The target is acid sugar phosphatase from Bacillales.

Target sequence: MNMLAYKAICLDLDGTVYRGIEPIAEAVSFIAKAQAQGIDPFFITNNSSMTREQLQIKLASFGINADREKIMTSAVAAAKYCSEYYNGASVAIIGEKGLEEALTTEGVRVTKDNPDIVIMGIDRSVTYEKLTDACLHIRAGAHFIATNSDLVFPTERGLVPGNGSFVKLMESATGKTPIFVGKPEPHMLGFIQQDNGYKKEDMVMVGDNYNTDILAGIQFGIDTIHVASGVSSREEVLAKEVHPTYLYQTLADWNI

Starting nanobody sequence: EVQLLESGGGEVQPGGSLRLSCAASGFTFSKANMSWYRQAPGKQREWVSTILKNGSTYYAESVKGRFTISRDNAKNTLYLQMSSLRAEDTAVYYCATLLLVLKGNYPENELYWGQGTLVTVKP

A model of the two together, with the target as the first chain:
């Protein structure tokens, strides 16, 4: 095991660092140890509803000091995607504060009038009118981008519709499939690499969910570490054709 | 109603000590992680220290070894013992907690702040 072999340790949030407002003690300890040795992890999430400042404050409430530049959300990735591949394009959104702030920070123009792009992220206040407007823009030729494909997310009330479920509604209404920027797509890892100049051999993706975290790392072509603290059990992961580079029960097992 | 009331601020000479207190009410204190933040004039609010409900403590690098966070769950009180104070420690100090609250039928993370207590380190 060799934490010092990596310059960029990319950690998933939900199920890896915390669950809701409960920190995962082994992950918090791991992050503190890494930072003491000069390795400052990146934090990666498919969440598009929270701003980087809100996530920074949430992490600080667990004792984790994270610079804003170390936080990559699917909303930030969607905004960077627009800047990189559609420079100067205007966007209409379905989404919450995290997506709005990410677009503002990237200098992406947001408009309801004949946008070049529709970006779809979770909007827990979505309406038929918002869906109608997005549908008509896409049918009129706007490019279709979605922050993430997650069909559900957990709450204390059970599994509720996630962004991917609303994307499926929009696919049905428009006949168009979006570009997804979140995990398991490699785009978030790609932006971390590009913005910081890492070689792939210097990067590792750590997560609890095989179908998002581990596949994102595999698709990007970097080392991957599965932790059994969340969605995917070790047994489920070992049954997959392609295995993570390392498997740990918790981040306490990763000696540094 | 969640309330956080800071006290113990004041003027102190360089190298001096102060103890800040934060009286908490309106939530189950023993189940909450508690934090201190500070904001110097003209600067952004910055994290200082966190104590988890299990007692684990964490500090910003700028205060490590000089500040000690502690809690008294029987008194619903958070503390910050500050020593070896420097001019750069001059700031308004805030008590904070992140709680899960229901807004209608939906749980949301809500960050609560106190009103702050001023610490001034004199030349």
């Amino acid at each position: 095991m060799n934490m010092l072999a990596y310059k960029a340790i990319c950690l998933d949030l939900d199920g890896t660092v915390y669950r809701g407002i409960e920190p995962i003690a082994e992950a918090v300890s791991f992050i503190a140890k890494a930072q003491a040795q000069g390795i400052d992890p990146f934090f990666i999430t498919n969440n598009s509803s929270m701003t980087r400042e809100q996530l920074q404050i949430k992490l600080a409430s667990f004792g984790i000091n994270a610079d804003r530049e170390k936080i990559m959300t699917s909303a930030v990735a969607a905004a960077k995607y627009c800047s990189e591949y559609y420079n100067g394009a205007s966007v209409a959104i379905i989404g919450e504060k995290g997506l709005e702030e990410a677009l503002t920070t990237e200098g992406v123009r947001v408009t309801k009038d004949n946008p070049d792009i529709v970006i779809m992220g979770i909007d827990r206040s979505v309406t038929y009118e918002k869906l109608t407007d997005a549908c008509l823009h896409i049918r009129a030729g706007a490019h279709f981008i979605a922050t993430n494909s997650d069909l559900v997310f957990p709450t204390e009330r059970g599994l509720v519709p996630g962004n991917g479920s609303f994307v499926k509604l929009m696919e049905s209404a428009t006949g168009k499939t979006p570009i997804f920027v979140g995990k398991p797509e490699p785009h978030m890892l790609g932006f971390i690499q590009q913005d910081n100049g890492y070689k792939k051999e210097d990067m590792v993706m750590v997560g609890d969910n095989y179908n998002t975290d581990i596949l994102a790392g595999i698709q990007f072509g970097i080392d991957t570490i599965h932790v059994a603290s969340g969605v995917s059990s070790r047994e489920e992961v070992l049954a997959k054709e392609v295995h993570p580079t390392y498997l740990y029960q918790t981040l306490a097992d990763w000696n540094i | 109603e969640v309330q956080l009331l800071e006290s113990g601020g004041g003027e102190v000479q360089p190298g001096g000590s102060l103890r800040l207190s934060c009286a908490a009410s309106g939530f189950t204190f023993s189940k909450a992680n508690m934090s201190w933040y500070r904001q110097a004039p003209g600067k952004q609010r910055e994290w200082v220290s966190t104590i988890l409900k299990n007692g684990s403590t964490y500090y910003a690098e700028s205060v490590k070894g000089r500040f000690t966070i502690s809690r008294d769950n029987a008194k619903n009180t958070l503390y910050l013992q500050m020593s070896s104070l420097r001019a750069e420690d001059t700031a308004v100090y805030y008590c904070a907690t992140l709680l899960l609250v229901l807004k209608g039928n939906y749980p949301e993370n809500e960050l609560y702040w106190g009103q702050g207590t001023l610490v001034t380190v004199k030349p």

Every structure here is predicted, and every verdict on binding is computed from those structures rather than measured.

We begin with T50->A. The binder's T50, in CDR2, hydrogen bonds to the backbone of target A60 and rests against G63. Against the starting design, our current lead, this change is predicted to leave the nanobody a far poorer binder. The variant has no reliable placement on the target. Alanine lacks both the hydroxyl and the branch of threonine, so the likely cost is a lost hydrogen bond and a looser fit.

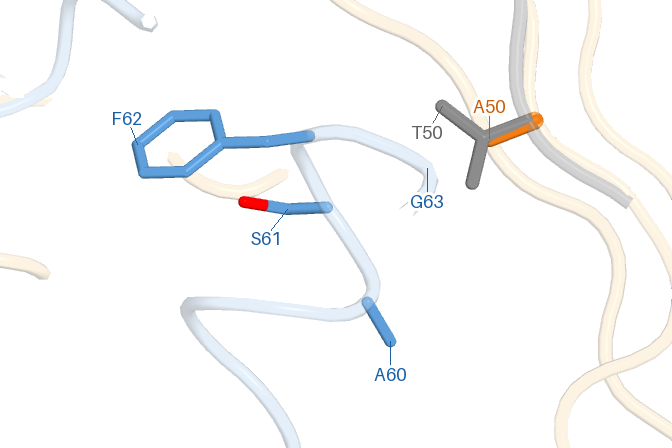
T50->A overlaid on the lead's pose near target A60, S61, F62 and G63, with the old side chain gray, the new one orange and target residues blue. In every panel, a dashed line is a polar contact in that particular model; the text follows the consensus of the predictions, so the two can differ.

Next comes T50->I/N109->L, which pairs another replacement for that hydrogen-bonding threonine with a change in CDR3, where N109 only grazes target I21 and K58. The predicted affinity trails that of the current lead by a wide margin, and no convincing complex emerges. Isoleucine keeps threonine's branched shape but cannot make its hydrogen bond. That may be the trouble, though the leucine could also contribute.

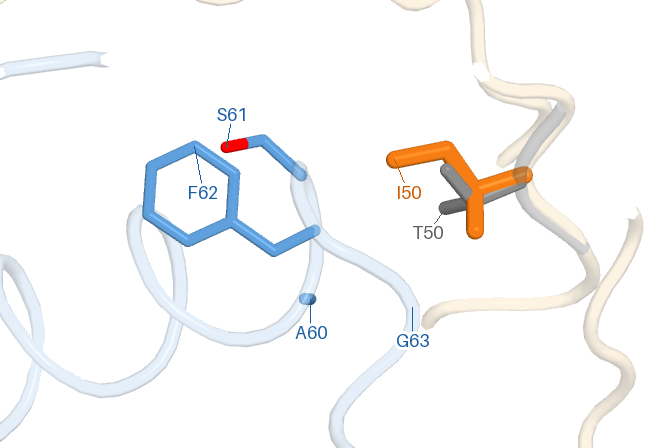
T50->I overlaid on the lead's pose, beside target A60, S61, F62 and G63.

Y58->D/L102->Y alters two loops. The binder's Y58, in CDR2, lies against target V28 and G63, while L102, in CDR3, just brushes target E156. Were the binder to take on both changes, the expected result would be a large loss of binding. Where this variant would sit is uncertain. Putting a charge where a ring covered nonpolar surface is plausibly costly, but the two changes cannot be judged separately.

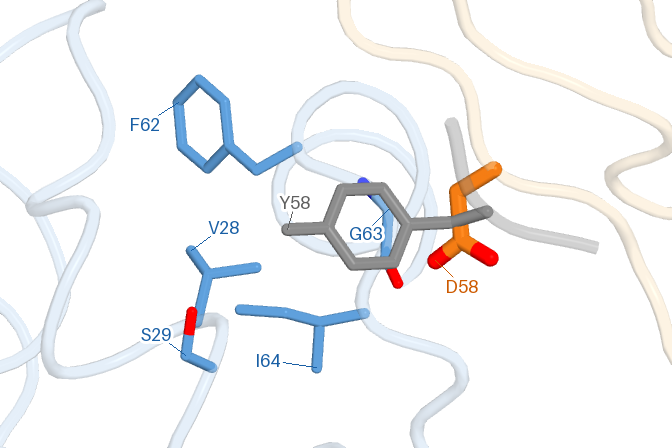
Y58->D with target V28, F62 and G63.

P107->E replaces a CDR3 proline that has only a glancing contact with target E156. Relative to the current lead, this variant is predicted to bind far better, and it becomes the new lead. E107 makes a backbone hydrogen bond to target R124, settles against T155 and E156, and hydrogen bonds to the E156 backbone. Proline restricts the chain and has no amide hydrogen to donate, so removing it may let the loop fit this surface. The new contacts apparently outweigh the repulsion between two nearby glutamates.

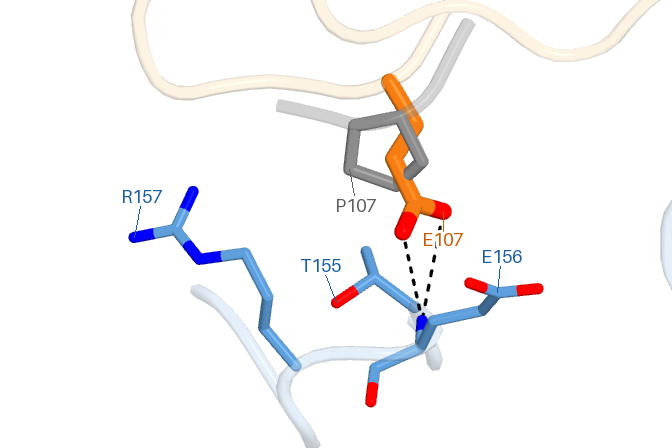
P107->E with target T155, E156 and R157.

Next door in CDR3, Y106 leans on target R124. If we introduce Y106->D, what we expect to see is looser binding, so the tyrosine stays. The aspartate still touches R124 but forms no salt bridge with it. Elsewhere, binder T50 and L98 both pick up target F62, and L98 also reaches I21, without making up the difference. A broad ring probably suits this arginine better than a short acid does from this position.

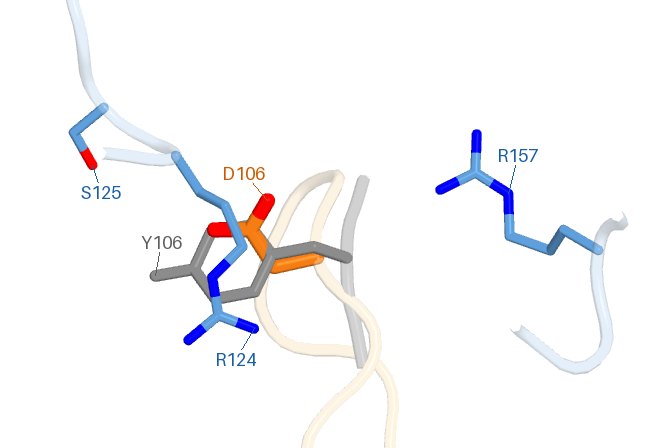
Y106->D with target R124, S125 and R157.

S35->W/Y58->W brings in two tryptophans. The binder's S35, in CDR1, sits at the fringe of target A60 and S61, and its Y58 covers target V28 and G63. Against the current lead, the pair is predicted to make a much poorer binder. No dependable binding arrangement is found. Crowding is a reasonable guess, especially where a serine gives way to the largest side chain, but either change could be responsible.

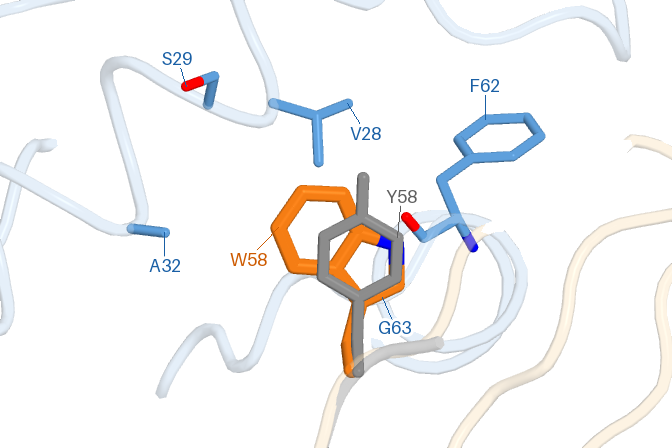
Y58->W overlaid on the lead's pose, near target V28, F62 and G63.

T50->Y returns to the CDR2 threonine, which in the current lead bonds to the target's A60 backbone and nestles against S61 and G63. The computed affinity with tyrosine falls far below that of the lead, and the nanobody cannot be placed with any certainty. Tyrosine does carry a hydroxyl, but at the end of a long ring, presumably too far out to serve in so close a space.

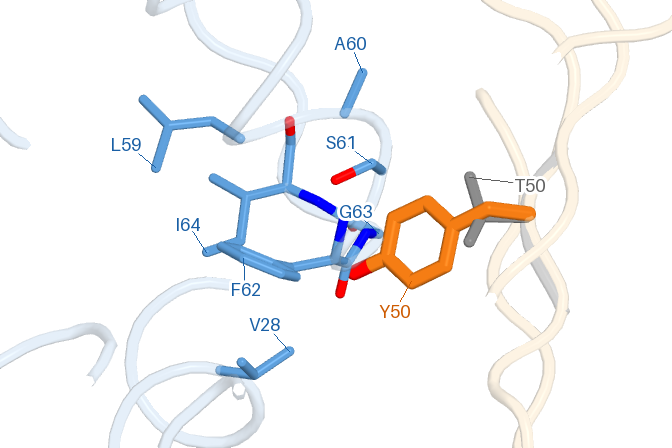
T50->Y overlaid on the lead's pose, among target A60, S61, F62 and G63.

K53->R swaps one positive residue for another in CDR2, where the lysine forms a salt bridge with target E22. Were the binder to adopt it, the modelled result would be a steep loss of binding. Arginine still makes the salt bridge, so the contacts do not explain the drop. Even a change that preserves both charge and partner can fare badly.

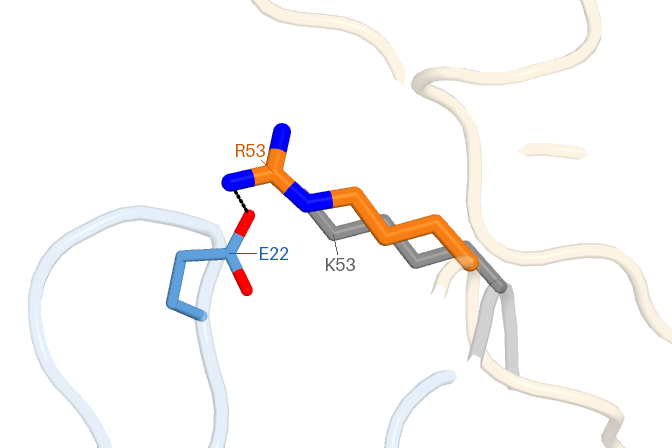
K53->R with target E22.

S35->D changes only the small CDR1 serine that skims target A60 and S61. Relative to the current lead, it is predicted to bind much worse, and it yields no trustworthy complex. A likely reason is that aspartate must shed water beside two uncharged residues that offer little in return. Both variants that replace this serine are consistent with a preference for something small and neutral.

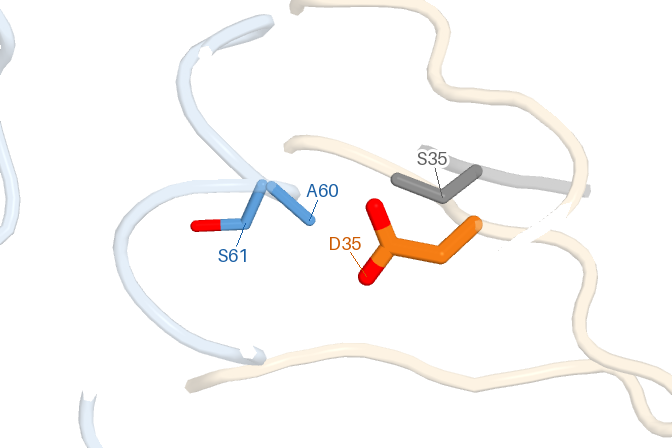
S35->D with target A60 and S61.

T50->E puts an acid in place of the threonine that meets target A60, S61 and G63. If we introduce it, the prediction is much looser binding, with no clear docking position. The threonine hydroxyl can donate a hydrogen bond to a backbone carbonyl, which a charged glutamate cannot do. Its extra length and charge probably make the fit harder still.

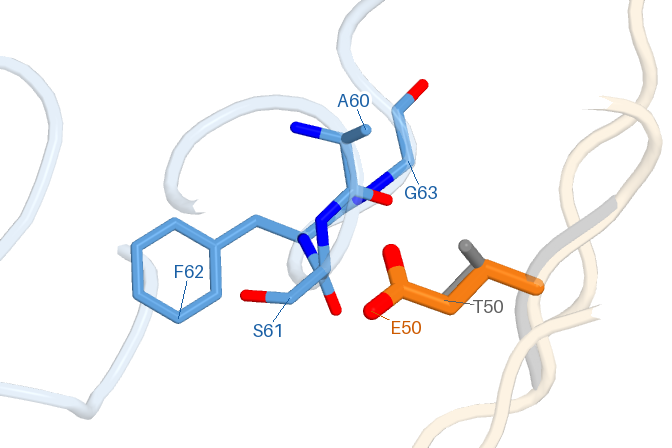
T50->E overlaid on the lead's pose, next to target A60, S61, F62 and G63.

T50->E/L98->T combines that same replacement beside target A60 with a change in CDR3, where L98 presses on target K58 and S61. The affinity predicted for the pair lags far behind that of the current lead. Again the binding geometry is unresolved. Because the glutamate alone is enough for a large drop, we learn little about threonine at binder position 98, except that it offers no rescue.

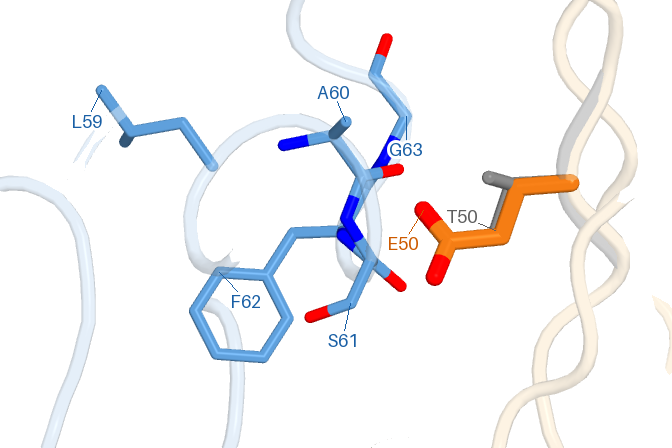
T50->E from the paired variant, overlaid on the lead's pose near target L59, A60, S61 and G63.

L52->I/L100->F reshapes two hydrophobic contacts: L52 in CDR2 touches target F62, and L100 in CDR3 touches target I21. Against the current lead, these changes are expected to leave a far weaker binder. The variant finds no well-defined seat on the target. Both new residues are still nonpolar, which suggests that shape matters at one site or both, since isoleucine branches closer to the backbone and phenylalanine needs more room.

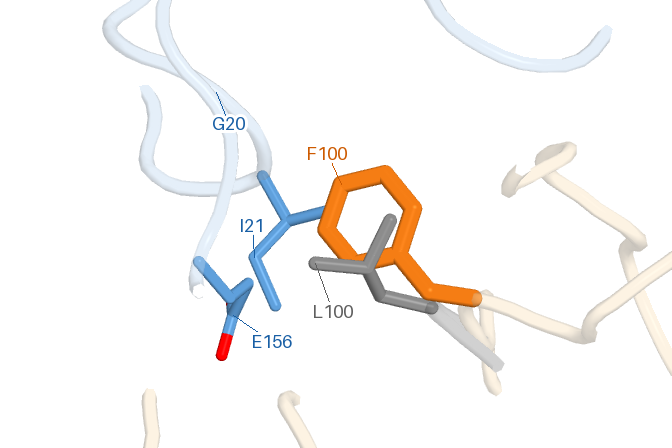
L100->F with target G20, I21 and E156.

L98->V/E108->D shortens two CDR3 side chains by a carbon each. L98 lies against target K58 and S61, while E108 hardly meets target R124. The predicted affinity exceeds that of the current lead, and both changes are carried forward. V98 now contacts target I57 and S61, and D108 forms a salt bridge with R124.

Other contacts shift too. Binder N33 gains a hydrogen bond to the target's S61 backbone, and binder N109 reaches target M50 and bonds to K58, while binder W47 loses a hydrogen bond to the A60 backbone. The shorter side chains may let the loop sit closer, though neither can be credited alone.

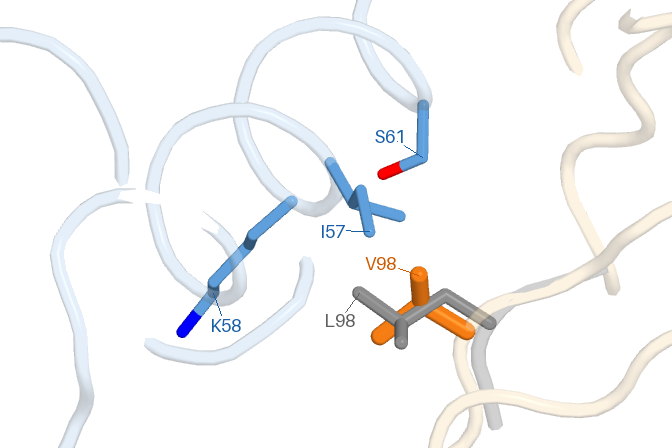
L98->V with target I57, K58 and S61.

Y58->M exchanges the CDR2 ring over target V28 and G63 for a flexible, nonpolar chain. Were the binder to take this on, the predicted result would be a large loss of binding. Methionine contacts target F62 instead, and binder V98 and W113 both lose touch with target I57. Those distant losses suggest that the ring helps set the angle of the whole nanobody, a job for which greasiness alone seems insufficient.

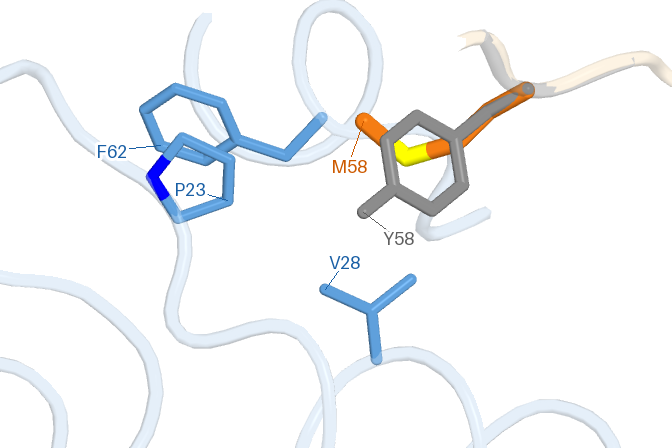
Y58->M near target P23, V28 and F62, with the lead overlaid on the variant's pose.

L111->I moves a branch point in a CDR3 side chain that rests on target I57. Relative to the current lead, this variant is computed to bind better, and it takes over as lead. I111 keeps I57 and adds target Q54, while the binder's framework residue R45 gains a salt bridge with target E53. Isoleucine's shape probably fits this helix more snugly and brings the neighboring framework within reach.

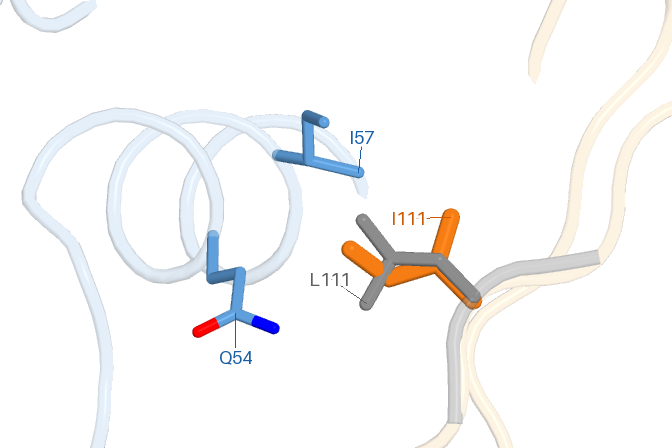
L111->I with target Q54 and I57.

N109->Y enlarges a CDR3 residue that now touches target M50 and K58 and hydrogen bonds to the latter. If we introduce it, we can expect roughly steady binding, so the lead keeps its asparagine. Tyrosine preserves those interactions and extends to target G20 and I21, but binder L100 loses its own contact with I21. The gain and the loss may simply cancel.

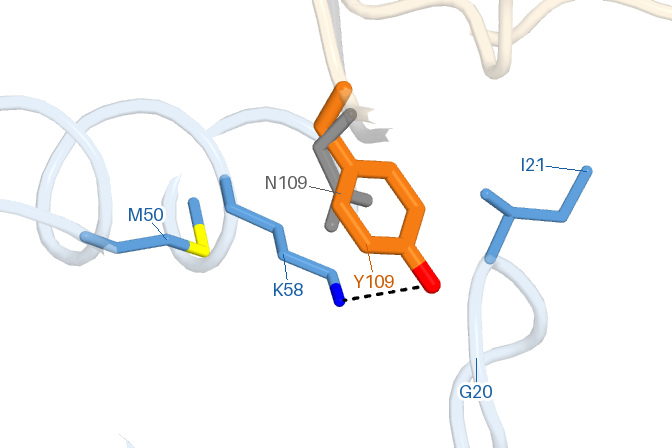
N109->Y with target G20, I21, M50 and K58.

Y58->F removes just the hydroxyl from the CDR2 tyrosine lying on target V28 and G63. Against the current lead, it is predicted to leave binding essentially unchanged, and the tyrosine is retained. Phenylalanine makes the same contacts. Set beside the methionine variant, this suggests that the ring does the work and the hydroxyl adds little.

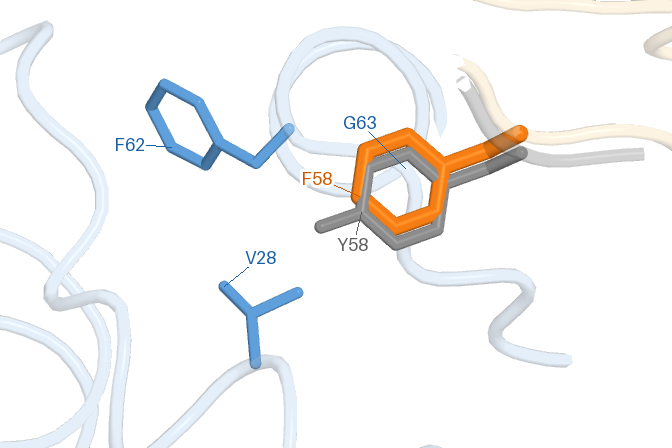
Y58->F with target V28, F62 and G63.

The best design overall carries L98->V/P107->E/E108->D/L111->I. It is predicted to bind far better than the start, and its interface is modelled with confidence.

Its sequence: EVQLLESGGGEVQPGGSLRLSCAASGFTFSKANMSWYRQAPGKQREWVSTILKNGSTYYAESVKGRFTISRDNAKNTLYLQMSSLRAEDTAVYYCATVLLVLKGNYEDNEIYWGQGTLVTVKP

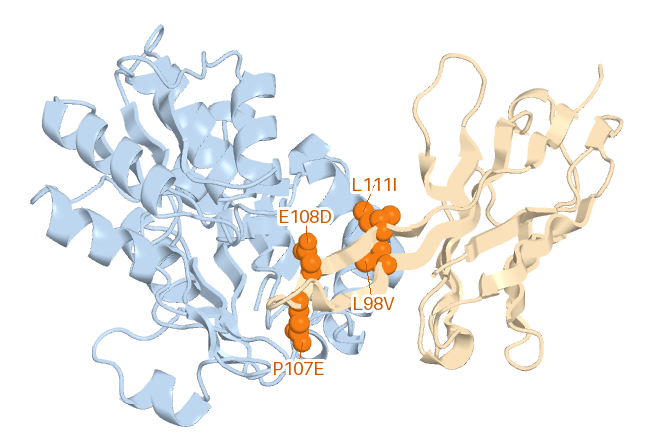
The whole final complex, with the target pale blue, the binder pale orange and the side chains that differ from the start as orange spheres.

For this target, the predictions favor a CDR2 closely fitted to the stretch from A60 to G63. That means a small hydrogen-bonding threonine at binder position 50 and a tyrosine or phenylalanine ring at 58. Lysine at binder position 53 is preferred over arginine as the partner for target E22. The binder's leucines at 52 and 100, against target F62 and I21, look worth keeping, although they are only changed together.

In CDR3, the predictions favor compact, branched hydrophobic residues against the target helix around I57: isoleucine at 111 and valine at 98, the latter supported only in company with aspartate at 108. Facing target R124 and the T155 to R157 loop, they favor tyrosine at binder position 106, glutamate over proline at 107, and that aspartate as a salt bridge partner. Binder position 109 accepts either asparagine or tyrosine, each able to hydrogen bond to target K58.

The predictions argue against replacing binder T50, putting an acid or probably anything bulky at S35, and giving up the ring at Y58 or Y106. Close relatives of a residue can shift predicted binding in either direction here, so the length and shape of a side chain deserve as much attention as its chemical class.